Substitutions in a minibinder against a DUF4176 domain-containing protein

The target is a DUF4176 domain-containing protein from Bacillota.

Target sequence: MAKQLLPNGSVVTLKGATKKLMTIGIEVEMEGDEKTYDYIAIPYPEGYIDSETMFLFMQEDIENVSFVGFVDAEMQVFRTALEETDENDAEKESDS

Starting minibinder: MSLGERVAAMLEAQGFDVLFQEFEDEEEEFLALVVNLPGYVGFYVLEFEEVRRIMREAGGSPREFVRRLLRFLAEHDEKFARALRRR

A model of the two together, with the target as the first chain:
């Protein structure tokens, strides 16, 4: 069982901060950045503001989870695909 | 009380901060479990059958169930294992 990431819509707080964030994407690569981040999130409760008010972080950066996002069979299919990608090294592009 | 409610209650009785959801597909039921540890958050999706197996192995003891469940999670997530040892 590889790293399991929180579903989109989860509300978290990062280490060293008290501001809540809501996750909106997982295993995110930013253009011009060679690192794959576990999450991209927007401020809670404000929501999406603009592309410069978004937060990229790793599972290890999370201090607390206040709300776990919606989970169903469709999400689990997606997670299985991510687990296979993680086992094959994050270096592979697209992972398709 | 649902399986997830029972699991959460046993974990909370041992001082763990947890969240959960239950969901199913056409074949199986699942427990989505978040465990907030100091310094690390674990998220796991477990089949109900696996949870029930751990419960049976624990022989009806909530404390033994928690010990076995945490061991199971730690065997599958090294960072969780490290966070547990620090707790």
């Amino acid at each position: 069982m590889a790293k399991q990431l929180l579903p989109n819509g989860s509300v978290v707080t990062l280490k060293g901060a008290t501001k809540k964030l809501m996750t909106i994407g997982i295993e995110v690569e930013m253009e011009g950045d060679e690192k794959t981040y576990d999450y991209i999130a927007i401020p809670y409760p404000e929501g999406y503001i603009d592309s410069e008010t978004m937060f990229l972080f790793m599972q290890e950066d999370i201090e607390n989870v206040s709300f776990v996002g919606f989970v169903d069979a469709e999400m689990q299919v997606f997670r299985t695909a991510l687990e296979e990608t993680d086992e094959n090294d994050a270096e592979k592009e697209s992972d398709s | 009380m649902s399986l997830g409610e029972r699991v959460a209650a046993m974990l909370e009785a041992q001082g763990f901060d947890v969240l959960f959801q239950e969901f199913e597909d056409e074949e199986e039921e699942f427990l989505a479990l978040v465990v907030n540890l100091p310094g690390y958050v674990g998220f796991y999706v477990l089949e109900f059958e696996e949870v029930r197996r751990i419960m049976r192995e624990a022989g009806g003891s909530p404390r033994e169930f928690v010990r076995r469940l945490l061991r199971f999670l730690a065997e599958h997530d090294e960072k969780f294992a490290r966070a547990l040892r620090r707790r």

All structures and binding effects here are computed rather than measured, and they may be mistaken.

Our first reference is the starting design, whose Leu19 rests against the target's Val65, Ser66 and Phe67, while Asp25 grazes target Ala73. Would the L19I, D25E mutant be preferred for engaging the target? No, the reference is predicted to bind better. Ile19 trades Phe67 for target Val68, which the binder's Gln21 and Phe43 stop touching, and Glu25 settles on Ala73. Isoleucine's branching near the backbone may fit less well, though the two substitutions cannot be separated.

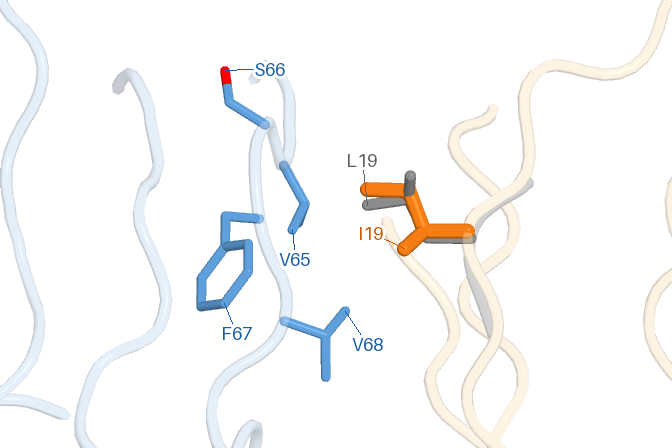
L19I beside target Val65 to Val68, with the old side chain gray, the new one orange and target residues blue. In every panel, a dashed line is a polar contact in that particular model; the text counts only contacts that most of the models share.

The binder's Phe43, on its third strand, touches target Gln4, Leu6, Pro7, Val68 and Arg79; its helical Leu69 has no lasting target contact. Would F43Y with L69F compromise the hold? Unlikely; the hold is predicted to tighten. Tyr43 now lies along Gln4, Leu5, Leu6 and Pro7, leaving Val68 and Arg79, while Phe69 stays off the interface. A ring with a polar tip may suit this partly polar loop, or Phe69 may help from within the binder. This mutant becomes the reference.

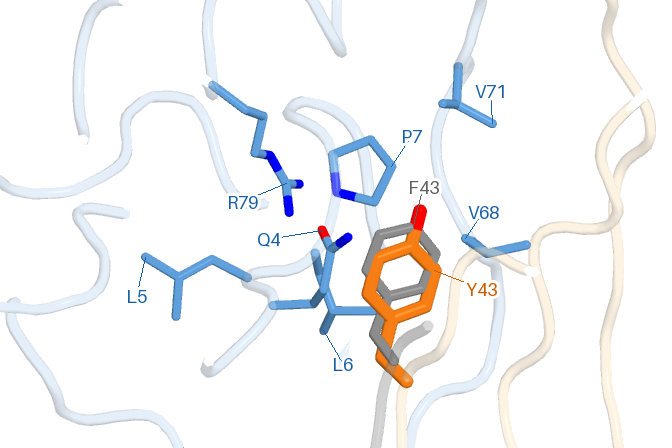
F43Y with target Gln4 to Pro7, Val68, Val71 and Arg79.

Neither Ser2 nor Glu12, early in the binder's chain, keeps contact with the target. If we introduce S2T and E12R, should we expect improvement? No, expect no meaningful change. Neither new residue engages the target, which probably explains the indifference, although binder Asn36 gains a hydrogen bond to target Asn64. The reference stays.

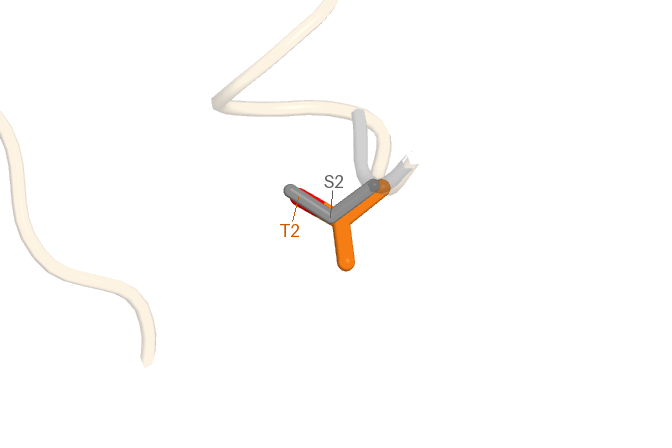
S2T, with no target residue near enough to be drawn.

Binder Leu19 covers target Val65 to Phe67, and the backbone of Gly39, in a binder loop, hydrogen-bonds to target Lys15. Is the L19A, G39W mutant better, worse or the same? Far worse, by prediction. It cannot be placed on the target with confidence, so there are no contacts to read. Alanine removes most of a hydrophobic side chain and tryptophan could crowd the loop; either might be responsible.

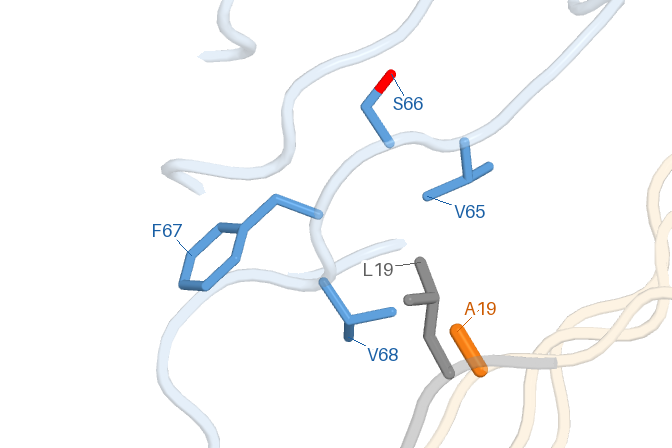
L19A with target Val65 to Val68.

Now take L19I, F23Y, G39A and Y44M. Leu19 and Gly39 make the contacts just described, binder Phe23 lies against target Val71, Asp72, Ala73 and Gln76, and binder Tyr44 has no steady partner. Does binding rise? No, predicted binding falls sharply. Ile19 again exchanges target Phe67 for Val68, Tyr23 and Ala39 keep the old contacts, and Met44 brushes target Met1 and Gln4. Such modest shifts do not explain so large a decline.

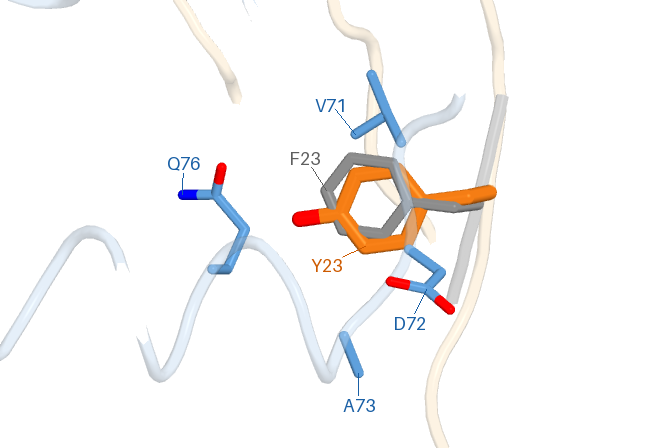
F23Y with target Val71, Asp72, Ala73 and Gln76.

Binder Gln21 hydrogen-bonds to the target backbone at Val68 and Gly69 and touches Val71. The binder's Val34 meets target Val65 and Val68, its Tyr43 lines target Gln4 to Pro7, and its Lys79 forms a salt bridge with target Glu60. Might Q21S, V34F, Y43T and K79R together give poorer binding? Yes, far poorer binding is expected, and no reliable bound arrangement emerges. Serine and threonine may be too short to reach, and phenylalanine too bulky, but none is isolated here.

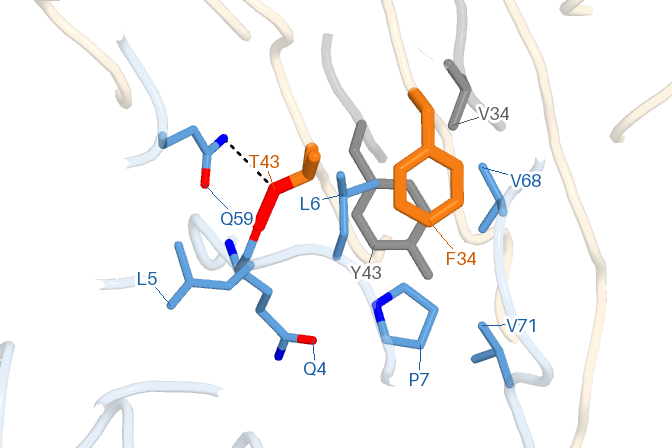
Y43T and V34F with target Gln4 to Pro7, Gln59, Val68 and Val71.

On the binder's second strand, Asn36 touches target Asn64 and hydrogen-bonds to the backbone of Val65; on the third, Val41 sits against target Ile62, Asn64 and Val65. Would N36W with V41L be preferred? No, the reference is predicted to bind far better. Trp36 bonds to Asn64 in place of the Val65 backbone. Leu41 keeps only Val65 of the old partners, adding a bond from its backbone to target Gln59. Binder Leu19 loses its whole patch, suggesting that the added bulk pries it away.

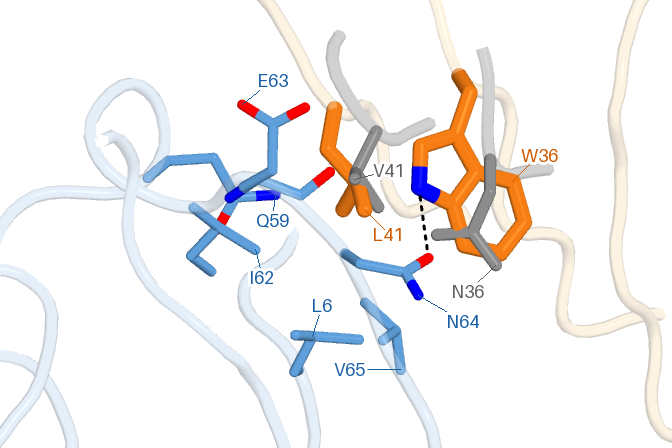
V41L and N36W with target Leu6, Gln59 and Ile62 to Val65.

Suppose N36W comes instead with D17L, replacing a first-strand aspartate that grazes target Asn64. Would that compromise the hold? Yes, severely, in the prediction. Leu17 finds no steady partner, Trp36 again lacks the bond to the target's Val65 backbone, and Leu19 again lets go. The same damage with Val41 intact points toward the tryptophan, although it is not tested alone.

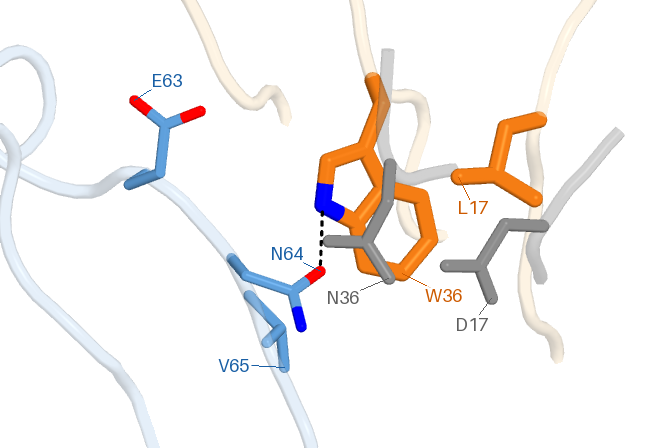
N36W and D17L with target Glu63, Asn64 and Val65.

The binder's loop residue Asp25 only skims target Ala73, and Leu73 in its third helix has no steady contact. If we introduce D25V and L73I, should the binder improve? Yes, improvement is expected. Val25 rests on target Ala73 and Gln76, and Ile73 just reaches target Met1. Binder Tyr40 gains a hydrogen bond to target Lys3, and binder Gln21 one to the backbone of target Val71. Better packing at either site could be the cause. Both substitutions enter the new reference.

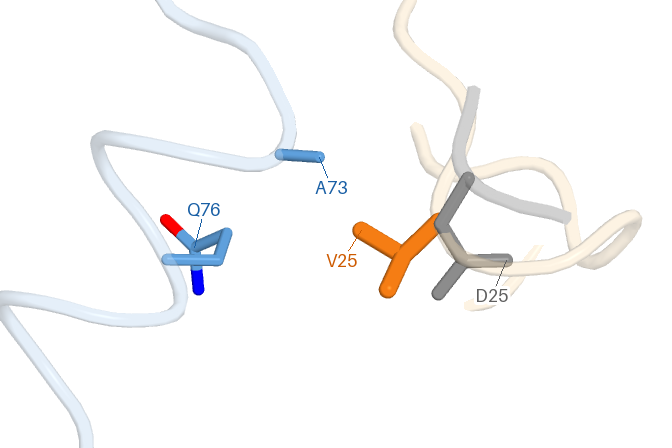
D25V with target Ala73 and Gln76.

In this reference Tyr44 lies against the target's Met1 and Lys3, while Glu24 lightly touches target Ala73. Is E24V with Y44D better, worse or the same? The predicted binding is much worse. Val24 still only skims Ala73, but Asp44 abandons Met1 and Lys3 and merely brushes target Gln4. The hydrogen bonds from binder Tyr40 to Lys3 and binder Tyr43 to Gln4 also vanish. A short, charged side chain probably cannot replace the surface that a ring offers to methionine and the stem of lysine.

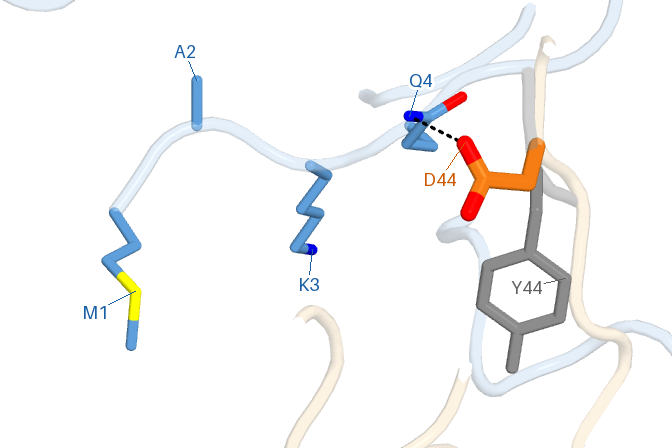
Y44D with target Met1 to Gln4.

Consider N36Q, Y40V, Y43M and I73L. Binder Asn36 and Tyr40 bond to the target's Val65 backbone and Lys3, respectively. Binder Tyr43 pairs backbones with target Gln4 and covers Gln4 to Pro7 and Val68, and binder Ile73 grazes target Met1. Does binding rise? No, it is predicted to fall. Gln36 preserves the Val65 bond, but Val40 and Leu73 have no steady partners, and Met43 touches only Gln4 and Leu6. A looser grip on the target's N-terminal segment is a plausible cause.

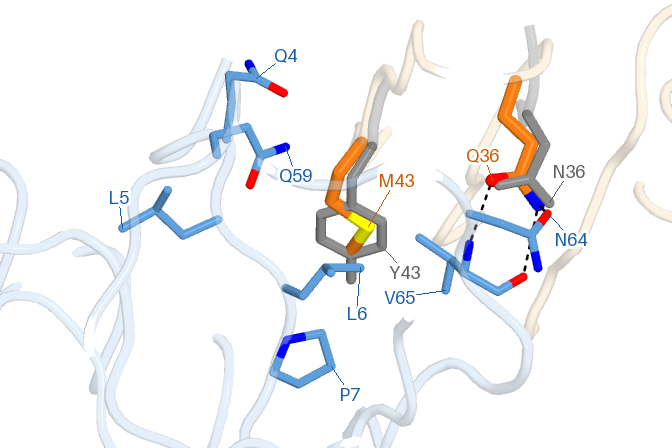
Y43M and N36Q with target Gln4 to Pro7, Gln59, Asn64 and Val65.

Back on the binder's first strand, Leu19 covers target Val65 to Phe67, and Gln21 bonds to the target backbone at Val68, Gly69 and Val71. Might L19F with Q21A bind more poorly? Yes, much poorer binding is expected. Phe19 shifts from Phe67 to Val68, and Ala21 simply touches Val71. A methyl group cannot make an amide's hydrogen bonds, which likely accounts for part of the loss.

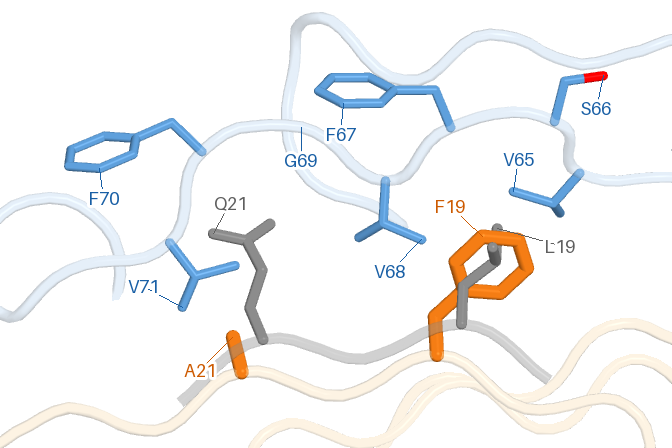
L19F and Q21A with target Val65 to Val71.

The binder's Val25 contacts target Ala73 and Gln76, its Leu46 meets target Met1, and its Ser2 and Ile54 lie off the interface. Would a mutant with S2T, V25D, L46M and I54V be preferred? Yes, it is predicted to bind better, and it becomes the reference. Asp25 returns to grazing Ala73, Met46 stays on Met1, and Thr2 and Val54 make no steady contact. Flexible methionine may fit Met1 more comfortably, but the contacts do not explain the gain. Valine at binder position 25 is evidently dispensable.

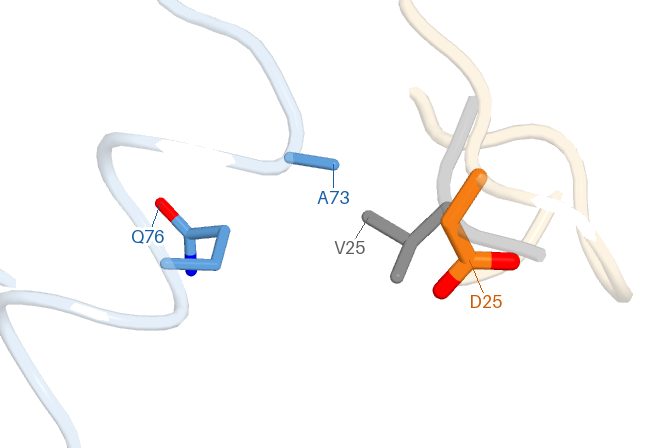
V25D with target Ala73 and Gln76.

Binder Leu19, Asp25 and Asn36 retain their familiar partners, and Phe72, in the binder's third helix, touches target Met1. Would L19M, D25L, N36Q and F72Y compromise the hold? Unlikely; the predicted hold is about the same, so the reference stays. Met19 meets target Val65 and Val68, giving up Ser66 and Phe67, while Leu25 spreads over target Ala73, Gln76 and Val77. Gln36 keeps the Val65 backbone bond and Tyr72 keeps Met1. These substitutions may each be tolerated, or gains may cancel losses.

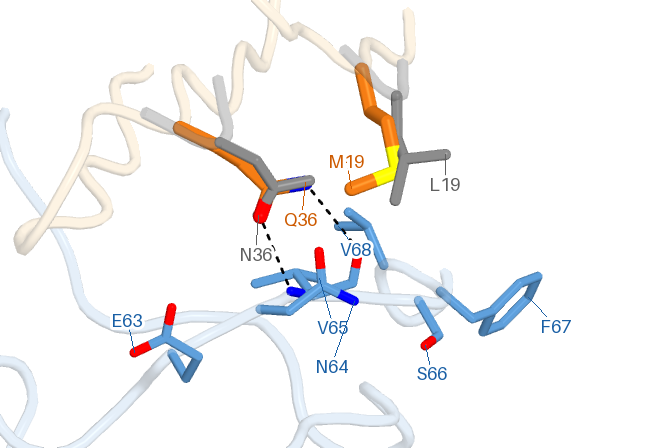
L19M and N36Q with target Glu63 to Val68.

The binder's strand residues Phe20 and Ala32 only just reach target Val68 and Val71, respectively. If we introduce F20W and A32Y, should we expect improvement? No, expect a steep decline. Trp20 has no lasting contact, while Tyr32 presses on target Val71 and Gln76 and hydrogen-bonds to the latter. Binder Gln21 loses its packing against Val71, so the new ring may be crowding an already useful arrangement.

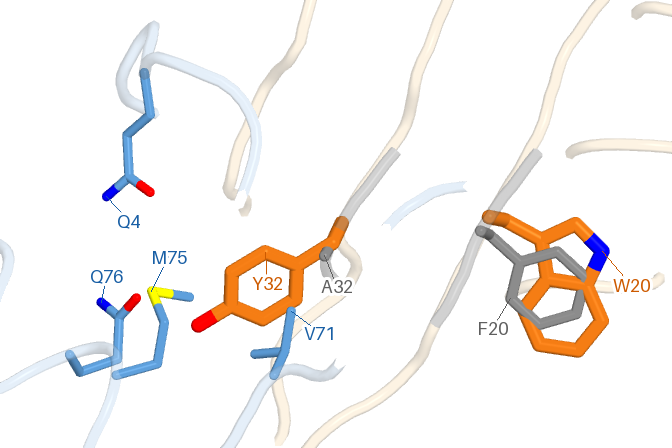
A32Y and F20W with target Gln4, Val71, Met75 and Gln76.

Binder Gly39 bonds to target Lys15, and Tyr43 covers target Gln4 to Pro7 and Val68. Binder Tyr44 and Ile73 both touch target Met1, with Tyr44 also on target Lys3. Is G39D, Y43M, Y44F, I73L better, worse or the same? It is computed to be far worse. Asp39 keeps its bond, but Met43 loses Val68 and the backbone pairing with Gln4, and Phe44 and Leu73 disengage. Bonds from binder Tyr40 and Val45 to target Lys3 and Ala2 go too, again suggesting a loosened N-terminal segment.

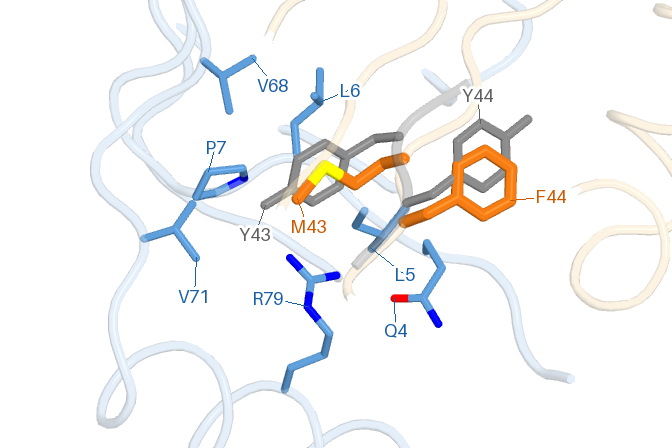
Y43M and Y44F with target Gln4 to Pro7, Val68, Val71 and Arg79.

Take V34W, V41S, Y43L and V45M. Binder Val34 touches target Val65 and Val68, and binder Val41 target Ile62, Asn64 and Val65. Tyr43 lies as before, and binder Val45 touches target Gln4 and pairs backbones with Ala2. Does binding rise? No, modelled binding drops steeply. Trp34 adds target Leu6, and Met45 adds target Val71, Met75 and Gln76. Yet Ser41 loses its packing, Leu43 rests only on Gln4 and Pro7, and binder Asn36 loses its Val65 bond. The added bulk apparently cannot make up for these losses, and may contribute to them.

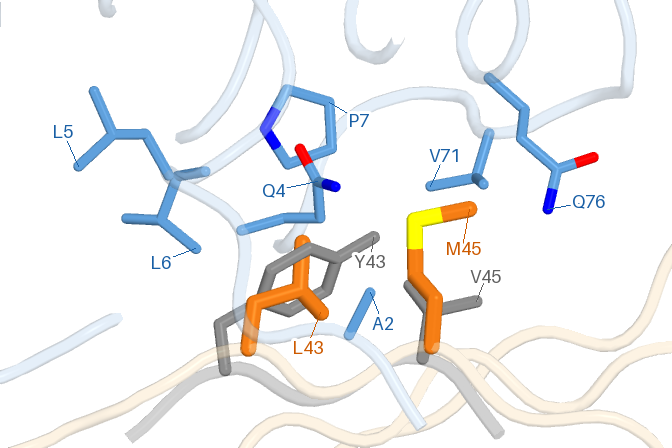
Y43L and V45M with target Ala2, Gln4 to Pro7, Val71 and Gln76.

The best design is therefore the standing reference, carrying S2T, F43Y, L46M, I54V, L69F and L73I, and it is predicted to bind far better than the start.

Final sequence: MTLGERVAAMLEAQGFDVLFQEFEDEEEEFLALVVNLPGYVGYYVMEFEEVRRVMREAGGSPREFVRRFLRFIAEHDEKFARALRRR

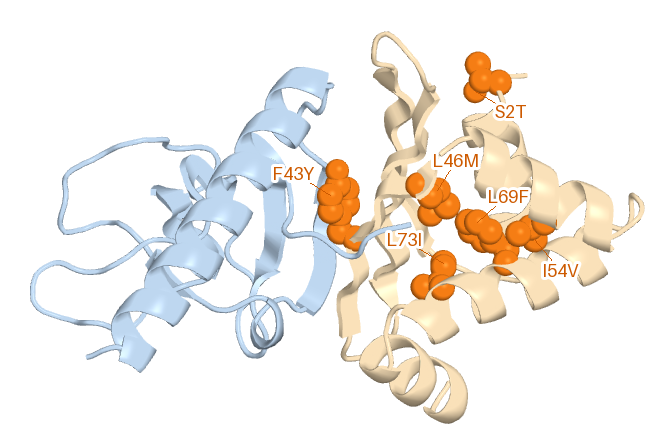
The final complex, with the target pale blue, the binder pale orange and side chains that differ from the start as orange spheres.

What, then, does this target want? The predictions favor a binder strand running along the target's N-terminal segment, with Tyr43 and Val45 pairing backbones with target Gln4 and Ala2. They favor tyrosines at binder positions 40 and 44 beside target Lys3 and at 43 across target Gln4 to Pro7. They also favor a largely hydrophobic nest for target Met1 that includes the binder's Tyr44, Met46, Phe72 and Ile73. Binder Asp77 and Lys79 add salt bridges to target Lys3 and Glu60.

Along target Ile62 to Gln76, the predictions favor moderately sized hydrophobic side chains at binder positions 19, 34 and 41, and amides at 21 and 36 that reach the target backbone, with Phe23 retained alongside. Binder position 25 appears permissive. Since substitutions come in groups, the warnings are inferences: avoid large aromatics at binder positions 32, 34 and 36, small residues at 19, 21 and 41, isoleucine at 19, and loss of the tyrosines on the third strand.